Student: This site on ribosomal protein uS5 from Trueperaceae sets greasy side chains right beside a cluster of arginines. How does a small binder cover the one and satisfy the other?

The target is: MAETDFEDKVIFIRRTAKTYQGGRRFRFGAMVAIGDRNGRVGIGLGKAKEVPLAVQKGQYVARRNLIEVPIEEPGTIPHEVLGQHGTSRVMLKPAGAGTGVIAGSVPRAIVELAGFRNLLTKELGSRNQTNVAYAVMDGLRQLKTFEEAKREREAAQ

The starting design, an 88-residue minibinder, is: EEEEMTEEEFLEQMDKMALFYVKKMEKKFGIDKEFFMKLFRKYFKKGNFEKFFEEMREKFGENDKLRKDVKYFMKVMILFEEQFKRER

The two are predicted to dock like this:
Amino acid sequence: MAETDFEDKVIFIRRTAKTYQGGRRFRFGAMVAIGDRNGRVGIGLGKAKEVPLAVQKGQYVARRNLIEVPIEEPGTIPHEVLGQHGTSRVMLKPAGAGTGVIAGSVPRAIVELAGFRNLLTKELGSRNQTNVAYAVMDGLRQLKTFEEAKREREAAQ
Amino acid sequence: EEEEMTEEEFLEQMDKMALFYVKKMEKKFGIDKEFFMKLFRKYFKKGNFEKFFEEMREKFGENDKLRKDVKYFMKVMILFEEQFKRER
């Protein structure tokens, strides 16, 4: 795996509420996506007292949680899926050439780094950014190529 | 009830973030940390992102890897501003 094949993007930064040492202390969360735009993508949430450390932790987690996803012509998913995490749900639907990625900022960052060029997304339920990010990854993990789905049906008979 | 970040705390966090990234760029590329921080405070912290990038390019030239790291730094900093500076 070559480092030059992967791109990092910080999707969002949030301040967390935990302050424990007397006086004002900030803790930050950073959601990082990493992908090669060629079917590999991961996300990671890092938490730290300083933003760059939170980003660094998010990068580490994202790299350890990479998944492979099928990309079909014209740069879309092979079938519709519903991703879920907590009360967040994200529907992902195939789209034709010229549609582009129709998504809010969080799902867009993830699916574009994965390499999708045409995709419809819809956030259903909670729009909490962390849960939405995990819901997208849950949906992407469910994707199967036509040949994989056919093979699995035949094996189950 | 969460406490909002004061402007002073926000600006201090921006400096800490810049110092963290410039230390890495100094180790990787040998850039002048004090010069970087001078440009950052003079231009970037005042909202002039384009001038900051132009001055960085003029000083550090055609190093594509450095340019990419500077762009990544700027994206992270801009995102941080978007997330925290507009609380009113």

Tutor: It spreads the job out. Binder helix 1 rests on the target's helical V51, P52 and L53, while helix 4 lies along the strand carrying V10, F12 and I13. Glutamates near the binder's N-terminus meet the target's R15 and R24. All the structures and binding outcomes we discuss come from computation, not measurement.

Student: Take E2→Q + F20→W. The binder's E2, in the N-terminal loop, grazes target R15, T16 and A17, and its F20, in helix 1, packs against P52 and L53.

Tutor: That is a far poorer predicted binder, with no reliable bound structure. Tryptophan may be too bulky for that spot, but a negative charge disappears too, so neither replacement can be singled out.

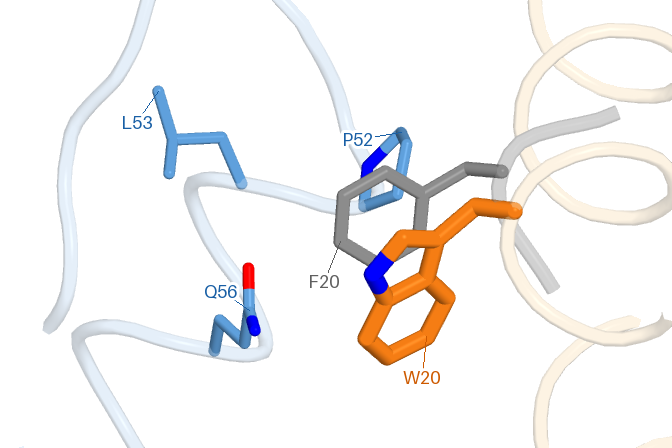
F20→W near target P52, L53 and Q56, with the old side chain gray, the new one orange and the target's residues blue. Only one of the repeated predictions is pictured each time, with dashes for its possible hydrogen bonds; the text goes by what most predictions agree on, which may be fewer bonds.

Student: What about K24→E + F80→L? The binder's K24, in helix 1, just reaches target Q56. Its F80, in helix 4, sits against I13, F28 and V51.

Tutor: It is predicted to bind much worse and has no dependable placement. F80 spans the target's strands and helix, which the smaller leucine may fail to do. The charge reversal could also contribute.

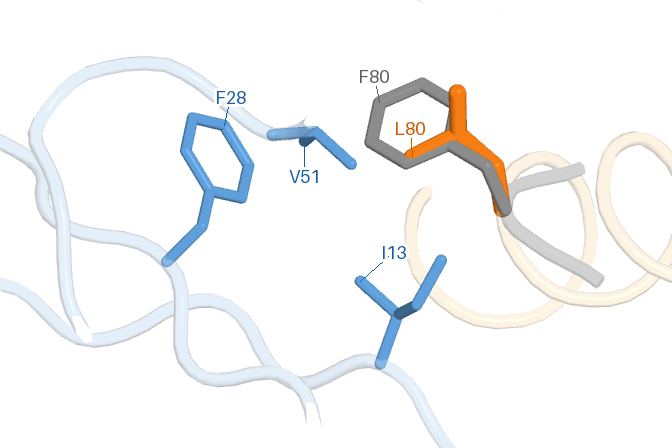
F80→L with target I13, F28 and V51.

Student: And Y72→F + F80→L? The binder's Y72, in helix 4, packs on target D8 and hydrogen-bonds to Q59.

Tutor: This is a poorer predicted binder than the start. F72 touches target D8 and V10 but has no hydroxyl for Q59. L80 keeps I13 while losing F28 and V51, which suggests leucine lacks the reach. The binder's N-terminal contacts also rearrange, and its E9 loses a salt bridge to target R24.

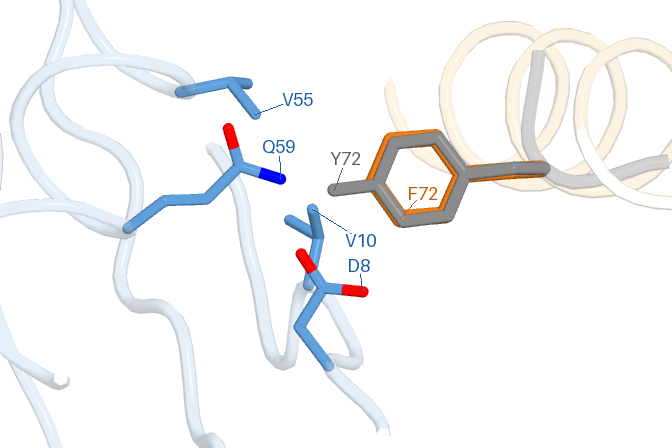
Y72→F among target D8, V10, V55 and Q59.

Student: Consider Y21→F + Q83→R. The binder's Y21, in helix 1, leans on target P52, and its Q83, in helix 4, on I13.

Tutor: The design is predicted to bind far worse, and its position is uncertain. It removes a hydroxyl and adds a positive charge near target R14. Either might be costly, but this pair cannot tell us which.

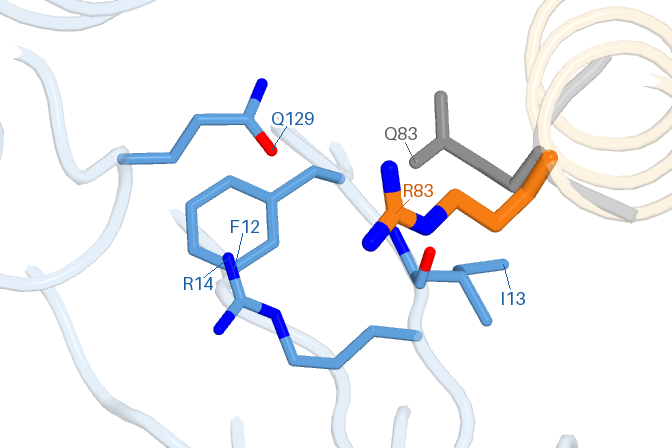
Q83→R beside target F12, I13, R14 and Q129.

Student: How does E9→I + F84→Y fare? The binder's E9, in helix 1, pairs with target R24 and touches F26. Its F84, in helix 4, contacts I13, R14, R15 and F28.

Tutor: It is a poorer predicted binder, without a trustworthy bound structure. Isoleucine cannot form a salt bridge, and tyrosine brings a hydroxyl into partly greasy surroundings. Both are plausible costs.

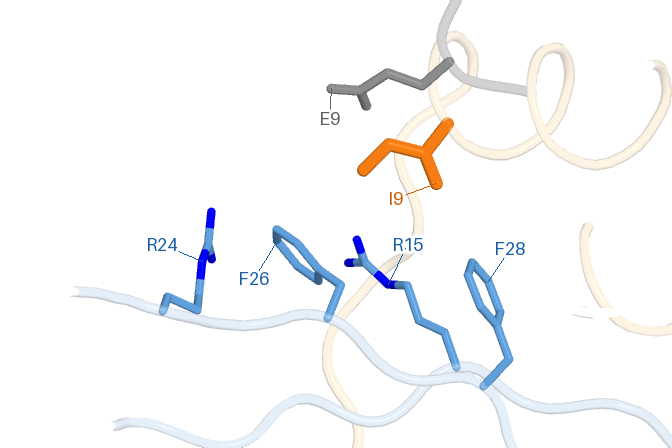
E9→I near target R15, R24, F26 and F28.

Student: Suppose we take E3→K + E9→S. The binder's loop residue E3 makes a backbone hydrogen bond with target R15 and, like E9, a salt bridge with R24.

Tutor: Then it is predicted to bind much worse, and no convincing complex emerges. Both acidic partners of target R24 are gone and one is now positive, so electrostatics is a likely cause.

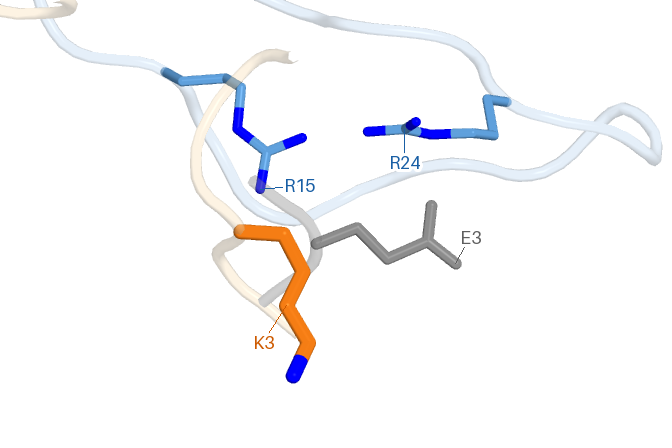
E3→K near target R15 and R24, overlaid on the starting pose.

Student: What happens with E2→D + F20→K? Again these are the binder's light contact near target R15 and its ring on P52 and L53.

Tutor: We get a far poorer predicted binder that cannot be placed reliably. Aspartate preserves the charge, so I suspect the lysine, which offers a charged tip to a nonpolar patch. That remains an inference.

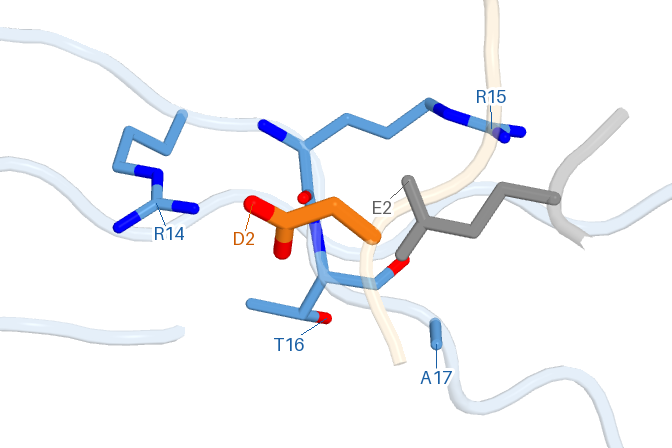
E2→D by target R14, R15, T16 and A17, overlaid on the starting pose.

Student: And K75→N + Q83→R? The binder's K75, in helix 4, has no lasting target contact, while Q83 rests on target I13.

Tutor: This one is predicted to bind better, and it becomes the working design. N75 brushes target V10, and R83 only skims I13 and R14. Binder F20 gains target Q56, while the N-terminal loop loses a hydrogen bond to R24 and packing on F26. These contacts do little to explain the gain. Still, Q83→R is evidently tolerable here, which casts suspicion on Y21→F in the earlier pair.

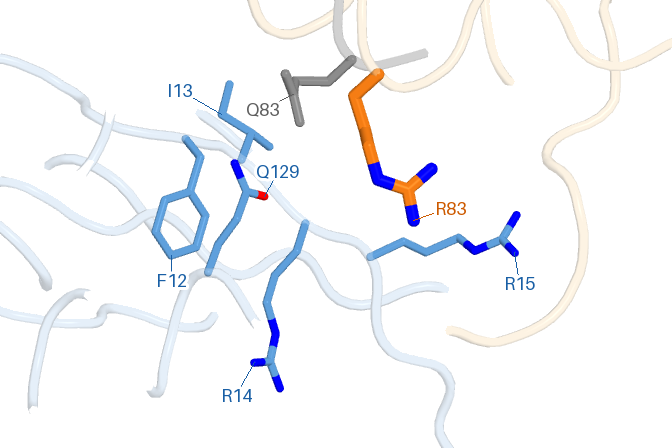
Q83→R with target F12, I13, R14, R15 and Q129.

Student: From there, what about Y21→M + N75→V? The binder's Y21 packs on target P52, and N75 lightly touches V10.

Tutor: It is a much poorer predicted binder, with no settled position. Aromatic rings stack well on proline, and methionine gives that up. Valine is also a weak helix former, so the blame may be shared.

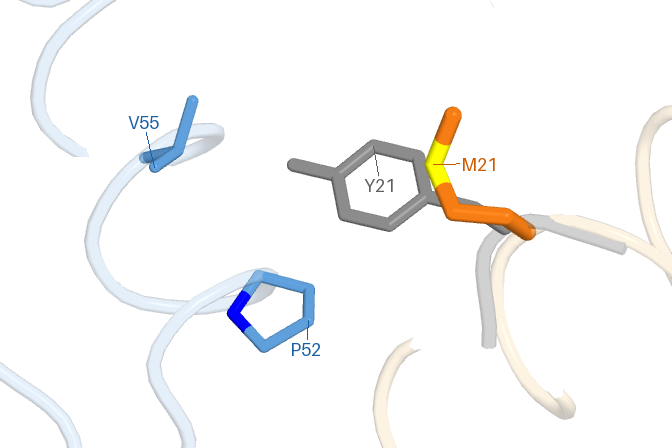
Y21→M near target P52 and V55, overlaid on the working design's pose.

Student: Take E3→K + F20→N. The binder's E3 engages target R15 and R24, and F20 now covers P52, L53 and Q56.

Tutor: The pair is predicted to bind far worse and yields no credible complex. Lysine would face arginines, and a small polar asparagine would probably leave the nonpolar patch uncovered.

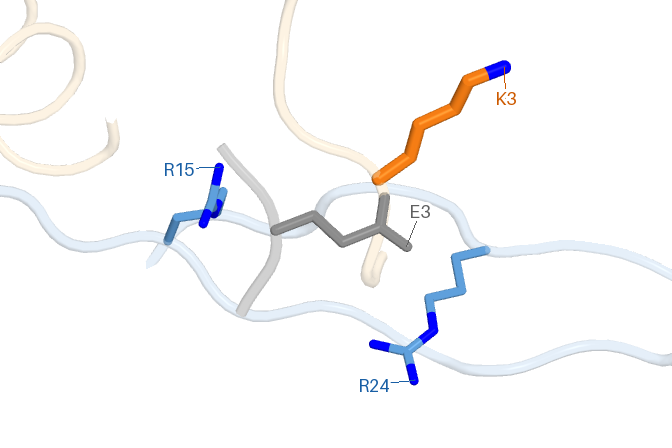
E3→K beside target R15 and R24, overlaid on the working design's pose.

Student: How about Y72→F + R83→E? The binder's Y72 packs on target D8 and hydrogen-bonds to D8 and Q59. Its R83 is in slight contact with I13 and R14.

Tutor: That makes a better predicted binder, so both replacements enter the working design. F72 trades its hydrogen bonds for packing on target V10 and V55, still touching D8. E83 packs on I13 and R14, forms a salt bridge with R14 and hydrogen-bonds to the backbone of R15. Binder R86 also comes close to target R14 despite their like charges. Matching an acid to that arginine probably helps, though F72 may contribute. Its earlier setback may have come from the accompanying F80→L.

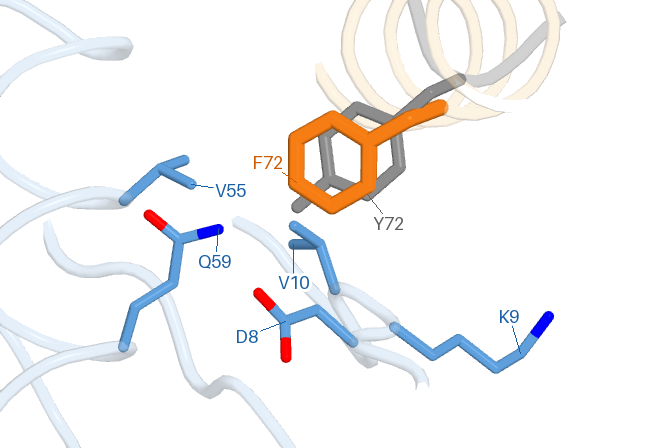
Y72→F with target D8, K9, V10, V55 and Q59.

Student: What does E4→N + F80→E do? The binder's loop residue E4 grazes target R15, K18 and F26, and F80 packs against F28 and V51.

Tutor: It is predicted to bind worse than the working design. N4 makes a backbone hydrogen bond with target R24, but E80 only brushes I13, R15, F28 and V51. A carboxylate probably suits this greasy spot badly, and a new salt bridge from binder K16 to target E50 does not make up the difference.

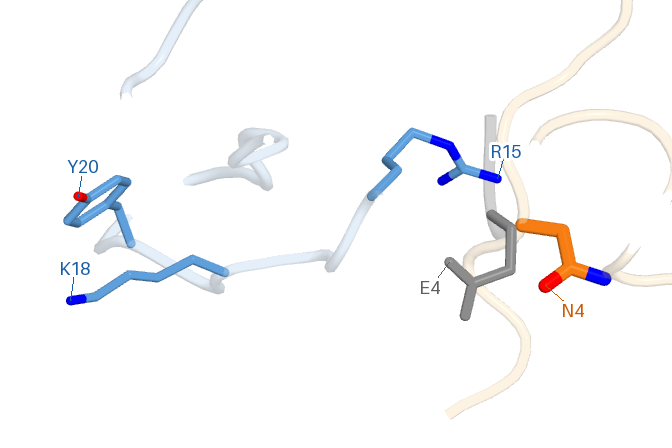
E4→N near target R15, K18 and Y20.

Student: And E4→L + M17→P? Besides that lightly engaged E4, this replaces the binder's M17, which lies in helix 1 against target V51 and P52.

Tutor: The result is a far poorer predicted binder, and it shifts on the target. L4 finds no stable contact, and P17 keeps target P52 but loses V51. Proline lacks the backbone NH that a helix needs, so it may distort helix 1.

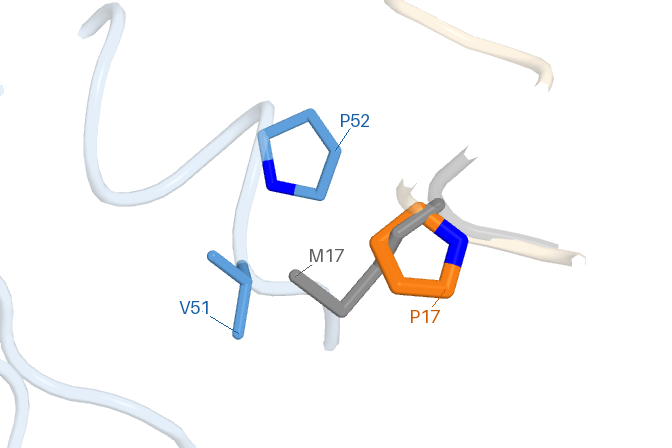
M17→P against target V51 and P52.

Student: What about E4→P + L79→V? The binder's E4 has the same faint contacts, and L79, in helix 4, packs on target V10, F12 and I13.

Tutor: It is predicted to bind better and takes over as the working design. P4 just touches target R15 and R24, while V79 keeps leucine's partners and adds I11. Binder N75 now packs on target V10, F80 regains I13, and E3 gains a backbone hydrogen bond with R24. The shorter valine may let helix 4 settle closer, and proline may steady the loop, but their effects cannot be separated.

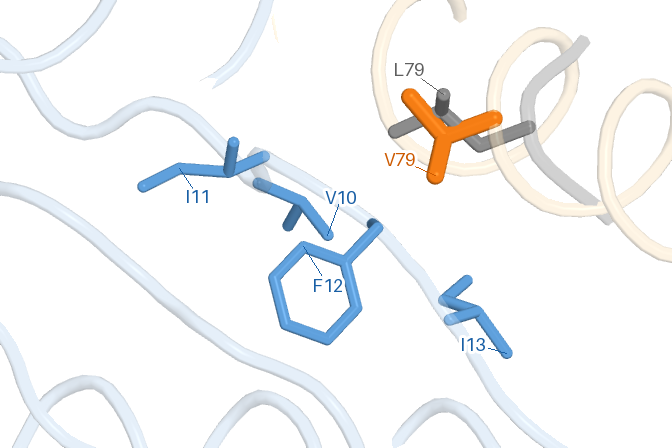
L79→V along target V10, I11, F12 and I13.

Student: Consider E3→D + M17→V. The binder's E3 makes backbone hydrogen bonds with target R15 and R24, and M17 rests on V51 and P52.

Tutor: It is predicted to bind about as well, so the working design stays. D3 keeps those hydrogen bonds and V17 keeps that packing. Retaining an acid at one position and a nonpolar side chain at the other seems to be enough.

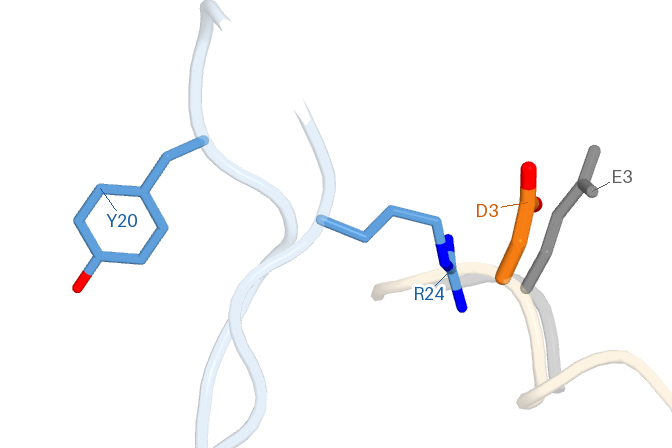
E3→D near target Y20 and R24.

Student: Which design is best overall?

Tutor: The one carrying E4→P + Y72→F + K75→N + L79→V + Q83→E. It is a far better predicted binder than the start, with a confidently modelled interface.

Its sequence is: EEEPMTEEEFLEQMDKMALFYVKKMEKKFGIDKEFFMKLFRKYFKKGNFEKFFEEMREKFGENDKLRKDVKFFMNVMIVFEEEFKRER

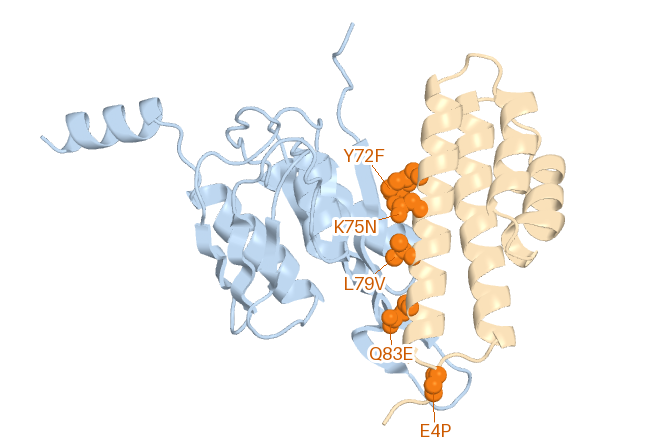
The final complex, with the target pale blue, the binder pale orange and side chains that differ from the start as orange spheres.

Student: So what does this target want from a binder?

Tutor: The predictions favor a nonpolar core with acids at its edge, though paired replacements leave each individual preference tentative. In binder helix 1, they favor F20 and Y21 over target P52, with methionine or valine at 17. In helix 4, they favor F72 against target V10 and V55, N75 hydrogen-bonding to the backbone of V10, a compact V79 along the strand, and F80 spanning I13, F28 and V51.

The target's arginines are met by binder acids: glutamate or aspartate at 3 and E9 near R24, E83 at R14, and E87 at R15. The predictions argue against lysine at binder position 3, proline inside helix 1, losing the acid at 9, and replacing the rings at 20, 21 or 80, especially with small or charged side chains.